# Editing a minibinder against a diguanylate cyclase

The target was a diguanylate cyclase from Gammaproteobacteria, possibly a single domain of the protein.

Target sequence: MANKESHPLSLAVIDLDHFKQVNDNYGHPAGDLVLQRVVALCQRHIAQVGTLCRWGGEEFVVLLPHMTQQEAYQRMESIRAEIAMHASQPQVTVSIGVVQYQQNESLLHLFNRADQAMYTAKSEGRNKVVGL

Starting design: MSEEERRRRLRREREYARELGEAFKKVIEENGLPPEDSEGFFFYVAELREALRAGEISQEEKSELQQEFLEQQVEAAERR

All structures and binding effects here were computed, not measured, and may be mistaken.

The 80-residue binder had three helices. Helix 1 laid Y16, L20, F24 and V27 across a largely hydrophobic target surface including W55, V61, L63 and L107. From helix 2, F41 and F42 met target L108 and F111, while R49 paired with target E59. Helix 3 made mostly polar contacts along target N112 to Y119. Each trial edited the incumbent, the best design so far.

## Trial 1: L20M + F41V + F42Y + S63K

L20 lay against target C53, W55 and V61. F41 and F42 shared target L108 and F111, F42 also touched W55, and S63 hydrogen-bonded to target Q116.

The variant was expected to be a much weaker binder. M20 and Y42 kept the old contacts, but V41 fell short of F111 and K63 lost the hydrogen bond. Either loss may have contributed.

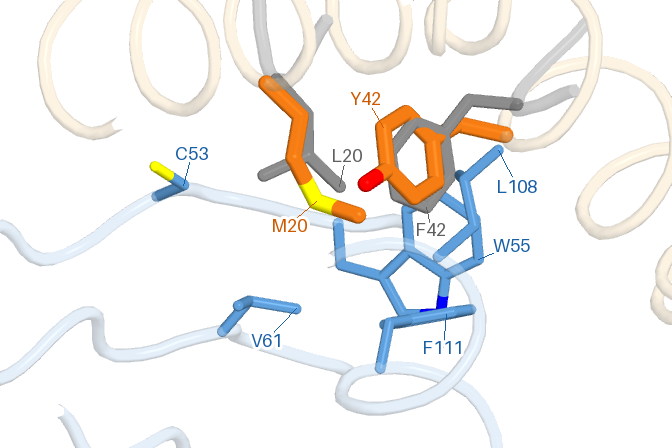
L20M and F42Y near target C53, W55, V61, L108 and F111, with old side chains gray, new ones orange and target residues blue. These views use one predicted model apiece and draw its polar contacts as dashes; the text follows the consensus of the predictions, so the two can differ.

## Trial 2: N31M + Q66K

N31 grazed target N3, and Q66 hydrogen-bonded to target N112 and D115.

The pair was predicted to be harmless, but no improvement. M31 reached target H7 and H66. K66 kept the N112 bond and formed a salt bridge with D115, apparently an even trade.

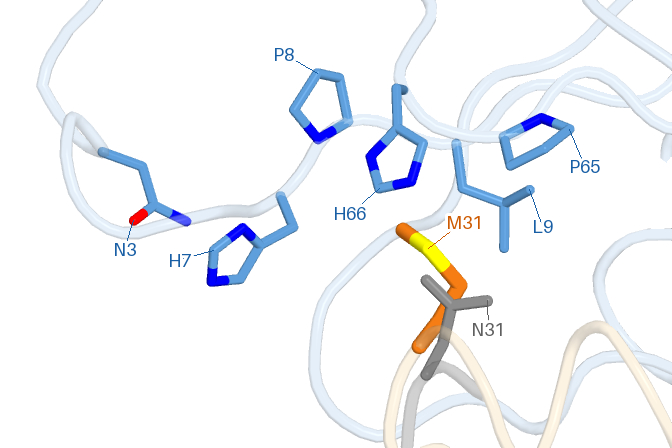
N31M beside target N3, H7 and H66.

## Trial 3: A23D + Q59I

A23 brushed target C53 and L63, while Q59 hydrogen-bonded to target Y119.

Predicted stability hardly changed. D23 rested against C53 and I59 against Y119, suggesting that the lost hydrogen bond was dispensable. The starting design remained the incumbent.

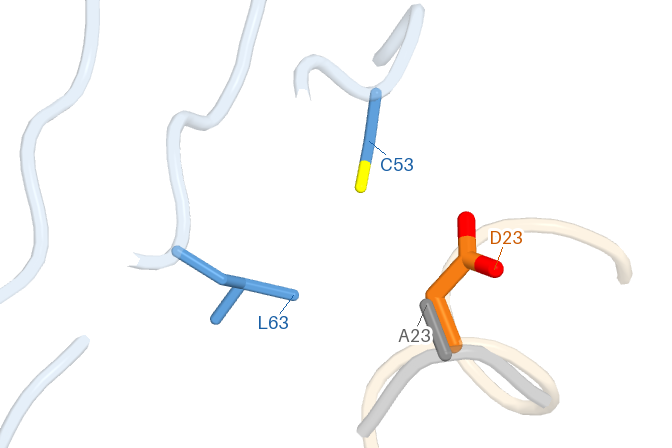
A23D near target C53 and L63.

## Trial 4: Y16E + L20M + F24Q + Q59F

Y16 met target R54, W55 and G56, and L20 met C53, W55 and V61. F24 sat among target L11, V61, L63, L107, L108 and F111, and Q59 bonded to Y119.

These edits were predicted to destabilize the complex severely. E16, M20 and F59 stayed near the same partners, but Q24 retained only L63 and L107. A polar amide among hydrocarbons was a plausible cost, though it was not isolated.

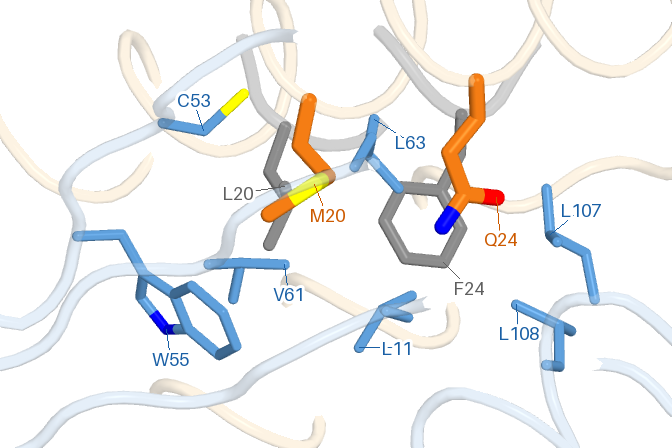
F24Q and L20M among target L11, W55, V61, L63 and L107.

## Trial 5: G40T + Q73L

G40 had no lasting contact with the target, and Q73 only skimmed target L108.

The result was expected to be a stronger binder and became the incumbent. Neither new residue touched the target consistently, so contacts did not explain the gain. Replacing a flexible glycine may have steadied helix 2.

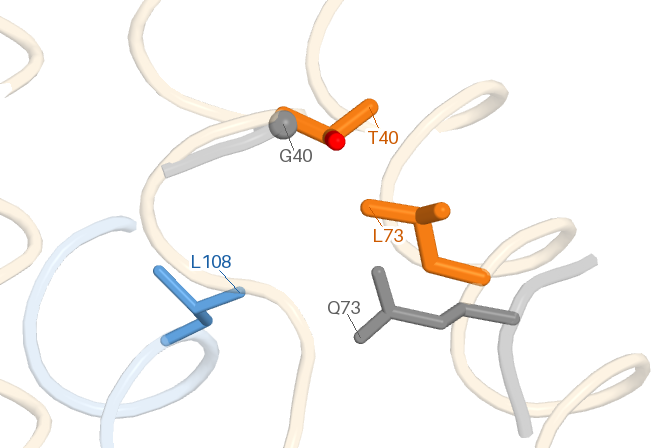
Q73L and G40T, shown with target L108.

## Trial 6: S2T + S38T + R49K + L70A

S2 lay off the interface, and S38 grazed target L108. R49 touched target W55, bonded to its backbone and paired with E59. L70 contacted target L108, H109 and N112.

Together the edits were predicted to be helpful, and all were carried forward. T38 settled against L108, K49 preserved the arginine's interactions, and A70 kept only L108. Threonine's extra methyl group may have improved the fit, but no edit could be credited alone.

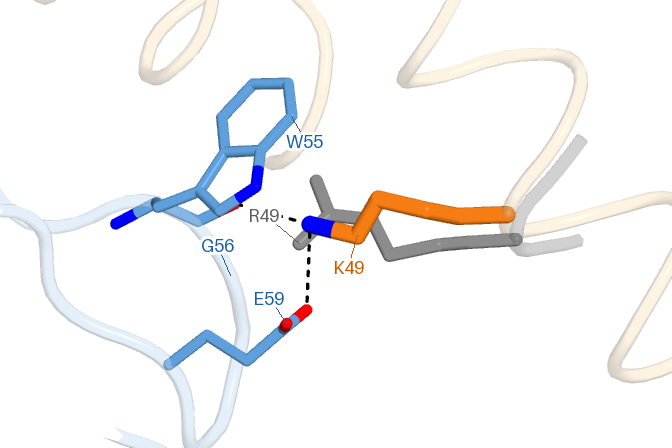
R49K beside target W55, G56 and E59.

## Trial 7: F41I + V45I

F41 bridged target L108 and F111, and V45 leaned on target W55.

A far weaker binder was predicted. I41 lost F111, as did the binder's F24, although I45 now reached both L108 and F111. The extra bulk at 45 apparently could not replace the ring at 41, or itself disturbed the fit.

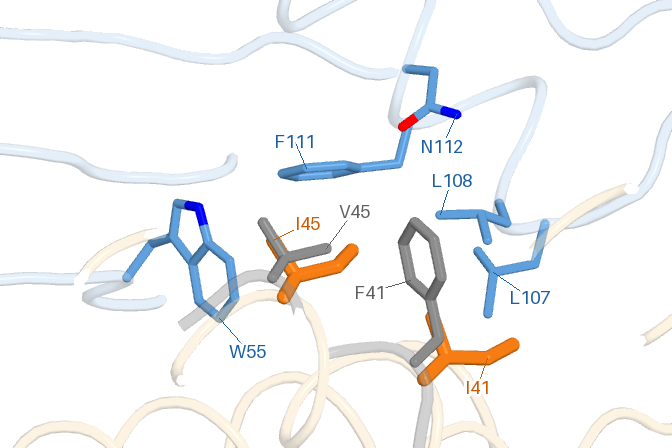
V45I and F41I near target W55, L108 and F111.

## Trial 8: E36F + F41L + K49Q + K62N

E36 hydrogen-bonded to target S106 and the L107 backbone, and F41 touched L108 and F111. K49 and K62 formed salt bridges with target E59 and D115, respectively.

This set was predicted to be very harmful. The binder moved on the target, F36 and N62 disengaged, L41 lost F111, and Q49 held only a hydrogen bond to W55. Losing both salt bridges along with aromatic contact probably added up.

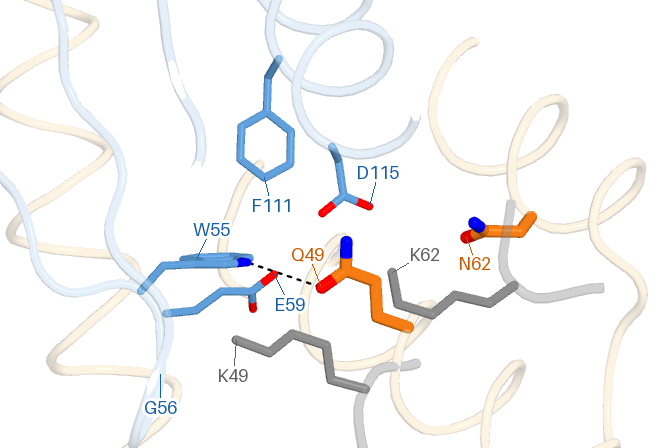
K49Q and K62N with target W55, E59 and D115.

## Trial 9: E13D + F24A

E13 hydrogen-bonded to the backbone of target G57. F24 nestled among target L11, L63, L107 and F111.

Expected binding stayed about level, and the incumbent was kept. D13 and A24 made only glancing contacts. Despite its many neighbors, the ring at 24 seemed unnecessary.

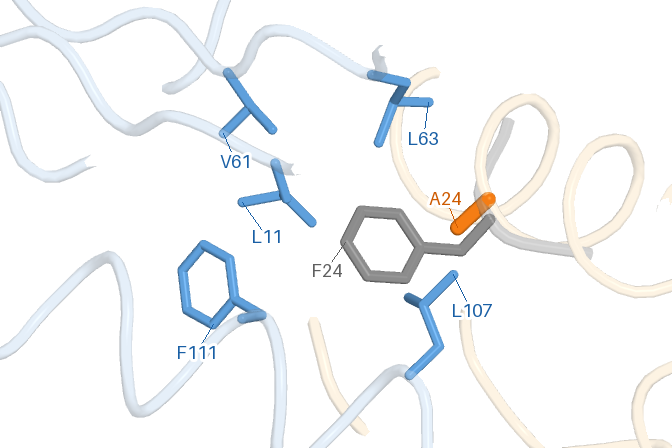
F24A facing target L11, L63, L107 and F111.

## Trial 10: E36Y + F41Y + K49R + K62F

E36 bonded to target S106 and L107, and F41 lay against L108 and F111. K49 paired with target E59, and K62 with D115.

The combination was predicted to destabilize the complex greatly. Y41 kept its partners and added a hydrogen bond to target N112, and R49 kept the E59 bridge. Y36 lost its hydrogen bonds and F62 its salt bridge, which may have outweighed that addition.

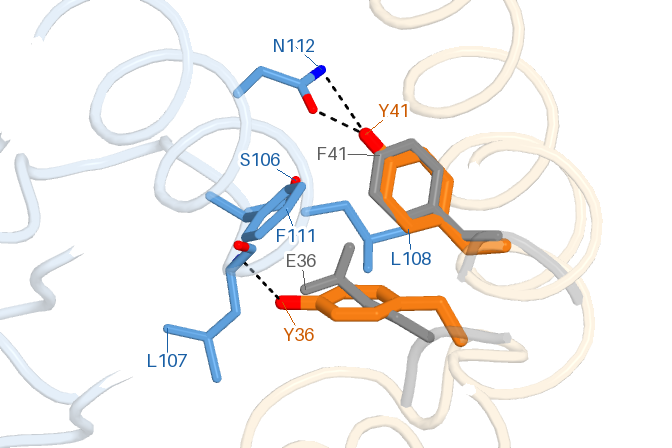
E36Y and F41Y near target S106, L108, F111 and N112.

## Trial 11: L20F + L33F + F42M + A46S

L20 touched target C53, W55 and V61, and L33 touched Y101. F42 spanned target W55 and F111, while A46 brushed W55.

The model predicted a much weaker binder. F33 gained neighbors and M42 and S46 changed little in contacts, but F20 exchanged W55 for L63. The binder's F24 and V27 also lost contacts, suggesting that the larger rings disturbed helix 1.

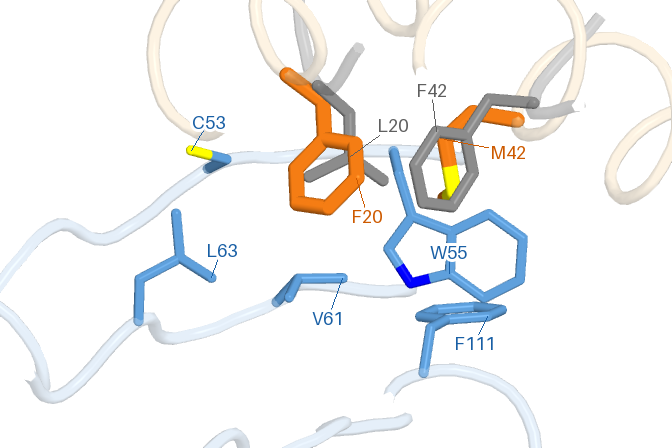
L20F and F42M around target W55, V61, L63 and F111.

## Trial 12: A23V + F24Y + S63R + A70P

A23 skimmed target C53 and L63, and F24 met L11, L63, L107 and F111. S63 bonded to target Q116, and A70 touched L108.

The edits were predicted to be harmful. V23 gained contacts and Y24 bonded to the target backbone, but R63 lost the Q116 bond. Proline may also have strained helix 3.

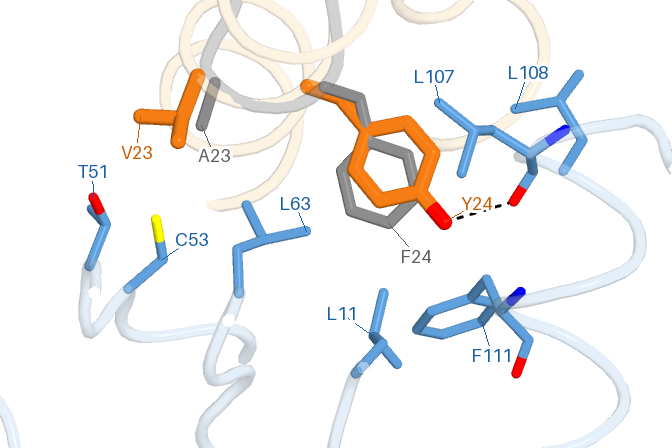
F24Y and A23V near target T51, C53, L63, L107 and F111.

## Trial 13: A23G + F41Y + F42S + K49R

A23 lay lightly against target C53 and L63. F41 and F42 shared target F111, flanked by L108 and W55 respectively, and K49 paired with E59.

A large loss of stability was predicted. Y41 again bonded to target N112, but S42 left the interface and R49 lacked the salt bridge. Uncovering W55 and F111 was a likely cost, and G23 may have loosened its helix.

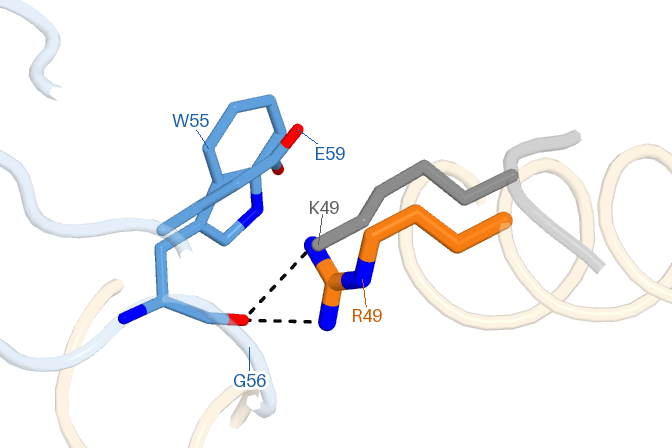
K49R with target W55, G56 and E59.

## Trial 14: Y16Q + A23W + Q67H + V74H

Y16 covered target R54 to G56, and A23 grazed C53 and L63. Q67 hydrogen-bonded to target H109, while V74 brushed S106 and H109.

This variant was expected to be a weaker binder. W23 spread over target T51 to C53 and V61 to L63, and H74 touched S106. Q16 retained only G56, however, and H67 lost the hydrogen bond. These losses, or crowding by tryptophan, could account for the decline.

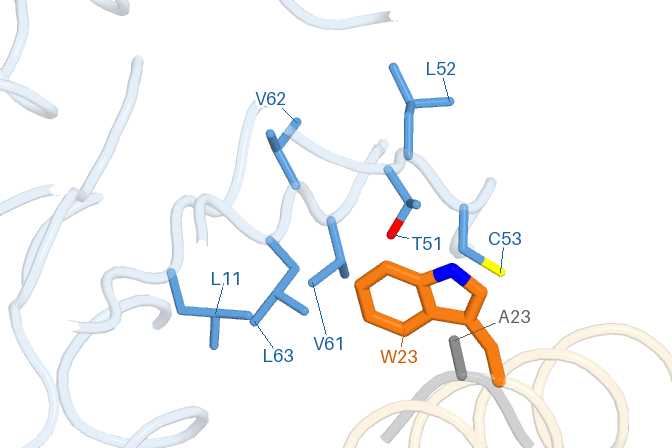
A23W over target T51, C53, V61 and L63.

## Trial 15: F24M + A46S

F24 contacted target L11, L63, L107 and F111, and A46 was at the edge of W55.

Both edits together were predicted to be harmless, without displacing the incumbent. M24 touched only L107, and S46 remained marginal. Position 24 again seemed tolerant.

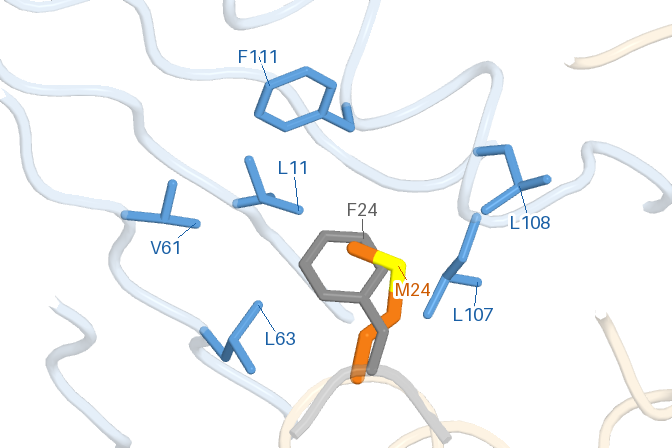
F24M among target L11, L63, L107 and F111.

## Trial 16: A23V + L73F

A23 just reached target C53 and L63, and L73 now rested on target L108.

The pair was predicted to destabilize the complex. V23 met C53, while F73 lost hold of L108. That loss or valine's poorer helix propensity could have been responsible.

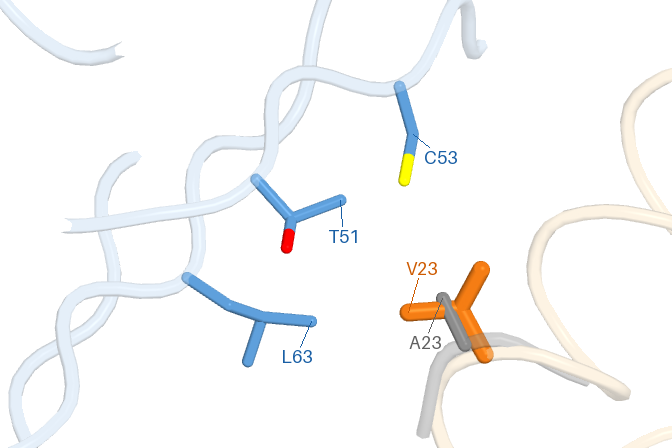
A23V next to target T51, C53 and L63.

## Trial 17: R8E + E36V + S63A + Q67E

R8 was clear of the target. E36 hydrogen-bonded to target S106 and L107, S63 to Q116, and Q67 to H109.

No real change in binding was expected, so the incumbent stayed. V36 touched target L108, A63 grazed Q116, and E67 bonded to N112 instead. The original hydrogen bonds appeared replaceable, making them less likely causes of earlier declines.

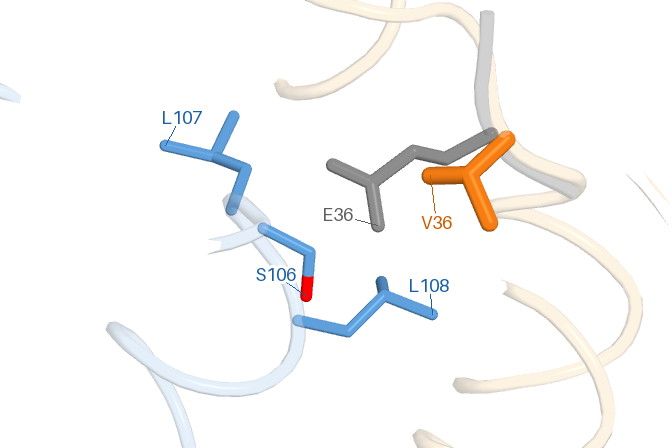
E36V beside target S106, L107 and L108.

## Trial 18: F24W + F42Y

F24 faced target L11, L63, L107 and F111, and F42 lay across W55 and F111.

The predicted effect was neutral. W24 reached target L9 and L110 but gave up F111, while Y42 kept both partners. Both sites apparently had room for a larger aromatic, without benefit.

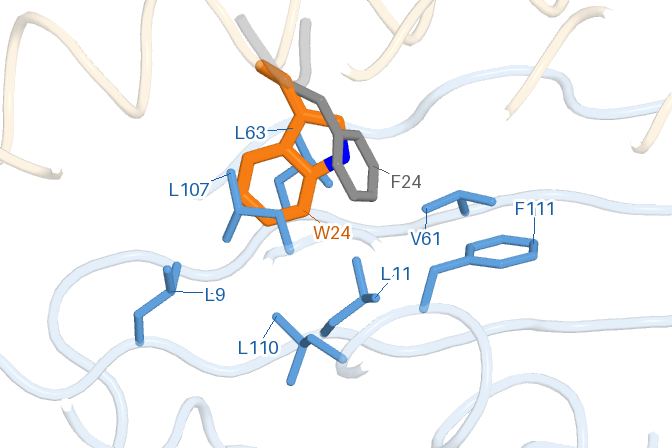
F24W among target L9, L11, L63, L107 and L110.

## What this target wants

The best design came from trial 6 and carried S2T + S38T + G40T + R49K + L70A + Q73L. It was expected to be a stronger binder than the start, with a confidently modelled interface.

Final design: MTEEERRRRLRREREYARELGEAFKKVIEENGLPPEDTETFFFYVAELKEALRAGEISQEEKSELQQEFAEQLVEAAERR

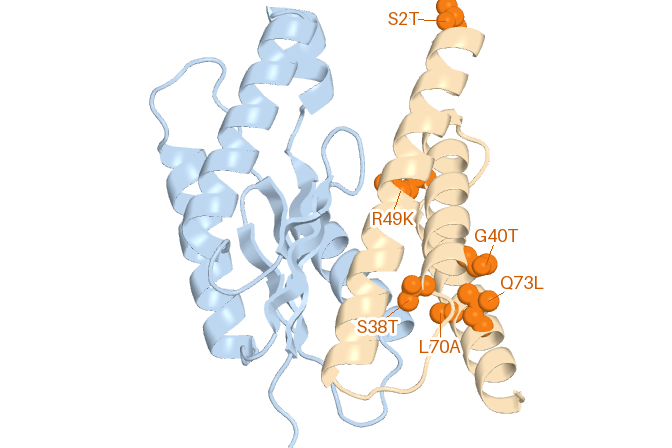
The final complex, with the target pale blue, the binder pale orange and side chains that differ from the start as orange spheres.

The predictions favored hydrophobic cover for target W55, L108 and F111: phenylalanine at binder position 41, an aromatic at 42, leucine at 20 and valine at 45. Every variant altering F41 or L20 was predicted to be much weaker, though always alongside other edits. The best design also held lysines at 49 and 62 opposite target E59 and D115, Y16 over R54 to G56, and T38, A70 and L73 around L108. Its T40 may have helped indirectly.

Position 24 accepted alanine, methionine or tryptophan, whereas glutamine and tyrosine appeared only in variants predicted to be weaker. Individual hydrogen bonds from 13, 36, 59, 63 and 67 looked negotiable. With the same caution about combined edits, the predictions argued against removing the rings at 41 and 42, dropping the salt bridges, placing valine or tryptophan at 23, or introducing proline into helix 3. Extra contacts alone did not reliably improve predicted binding.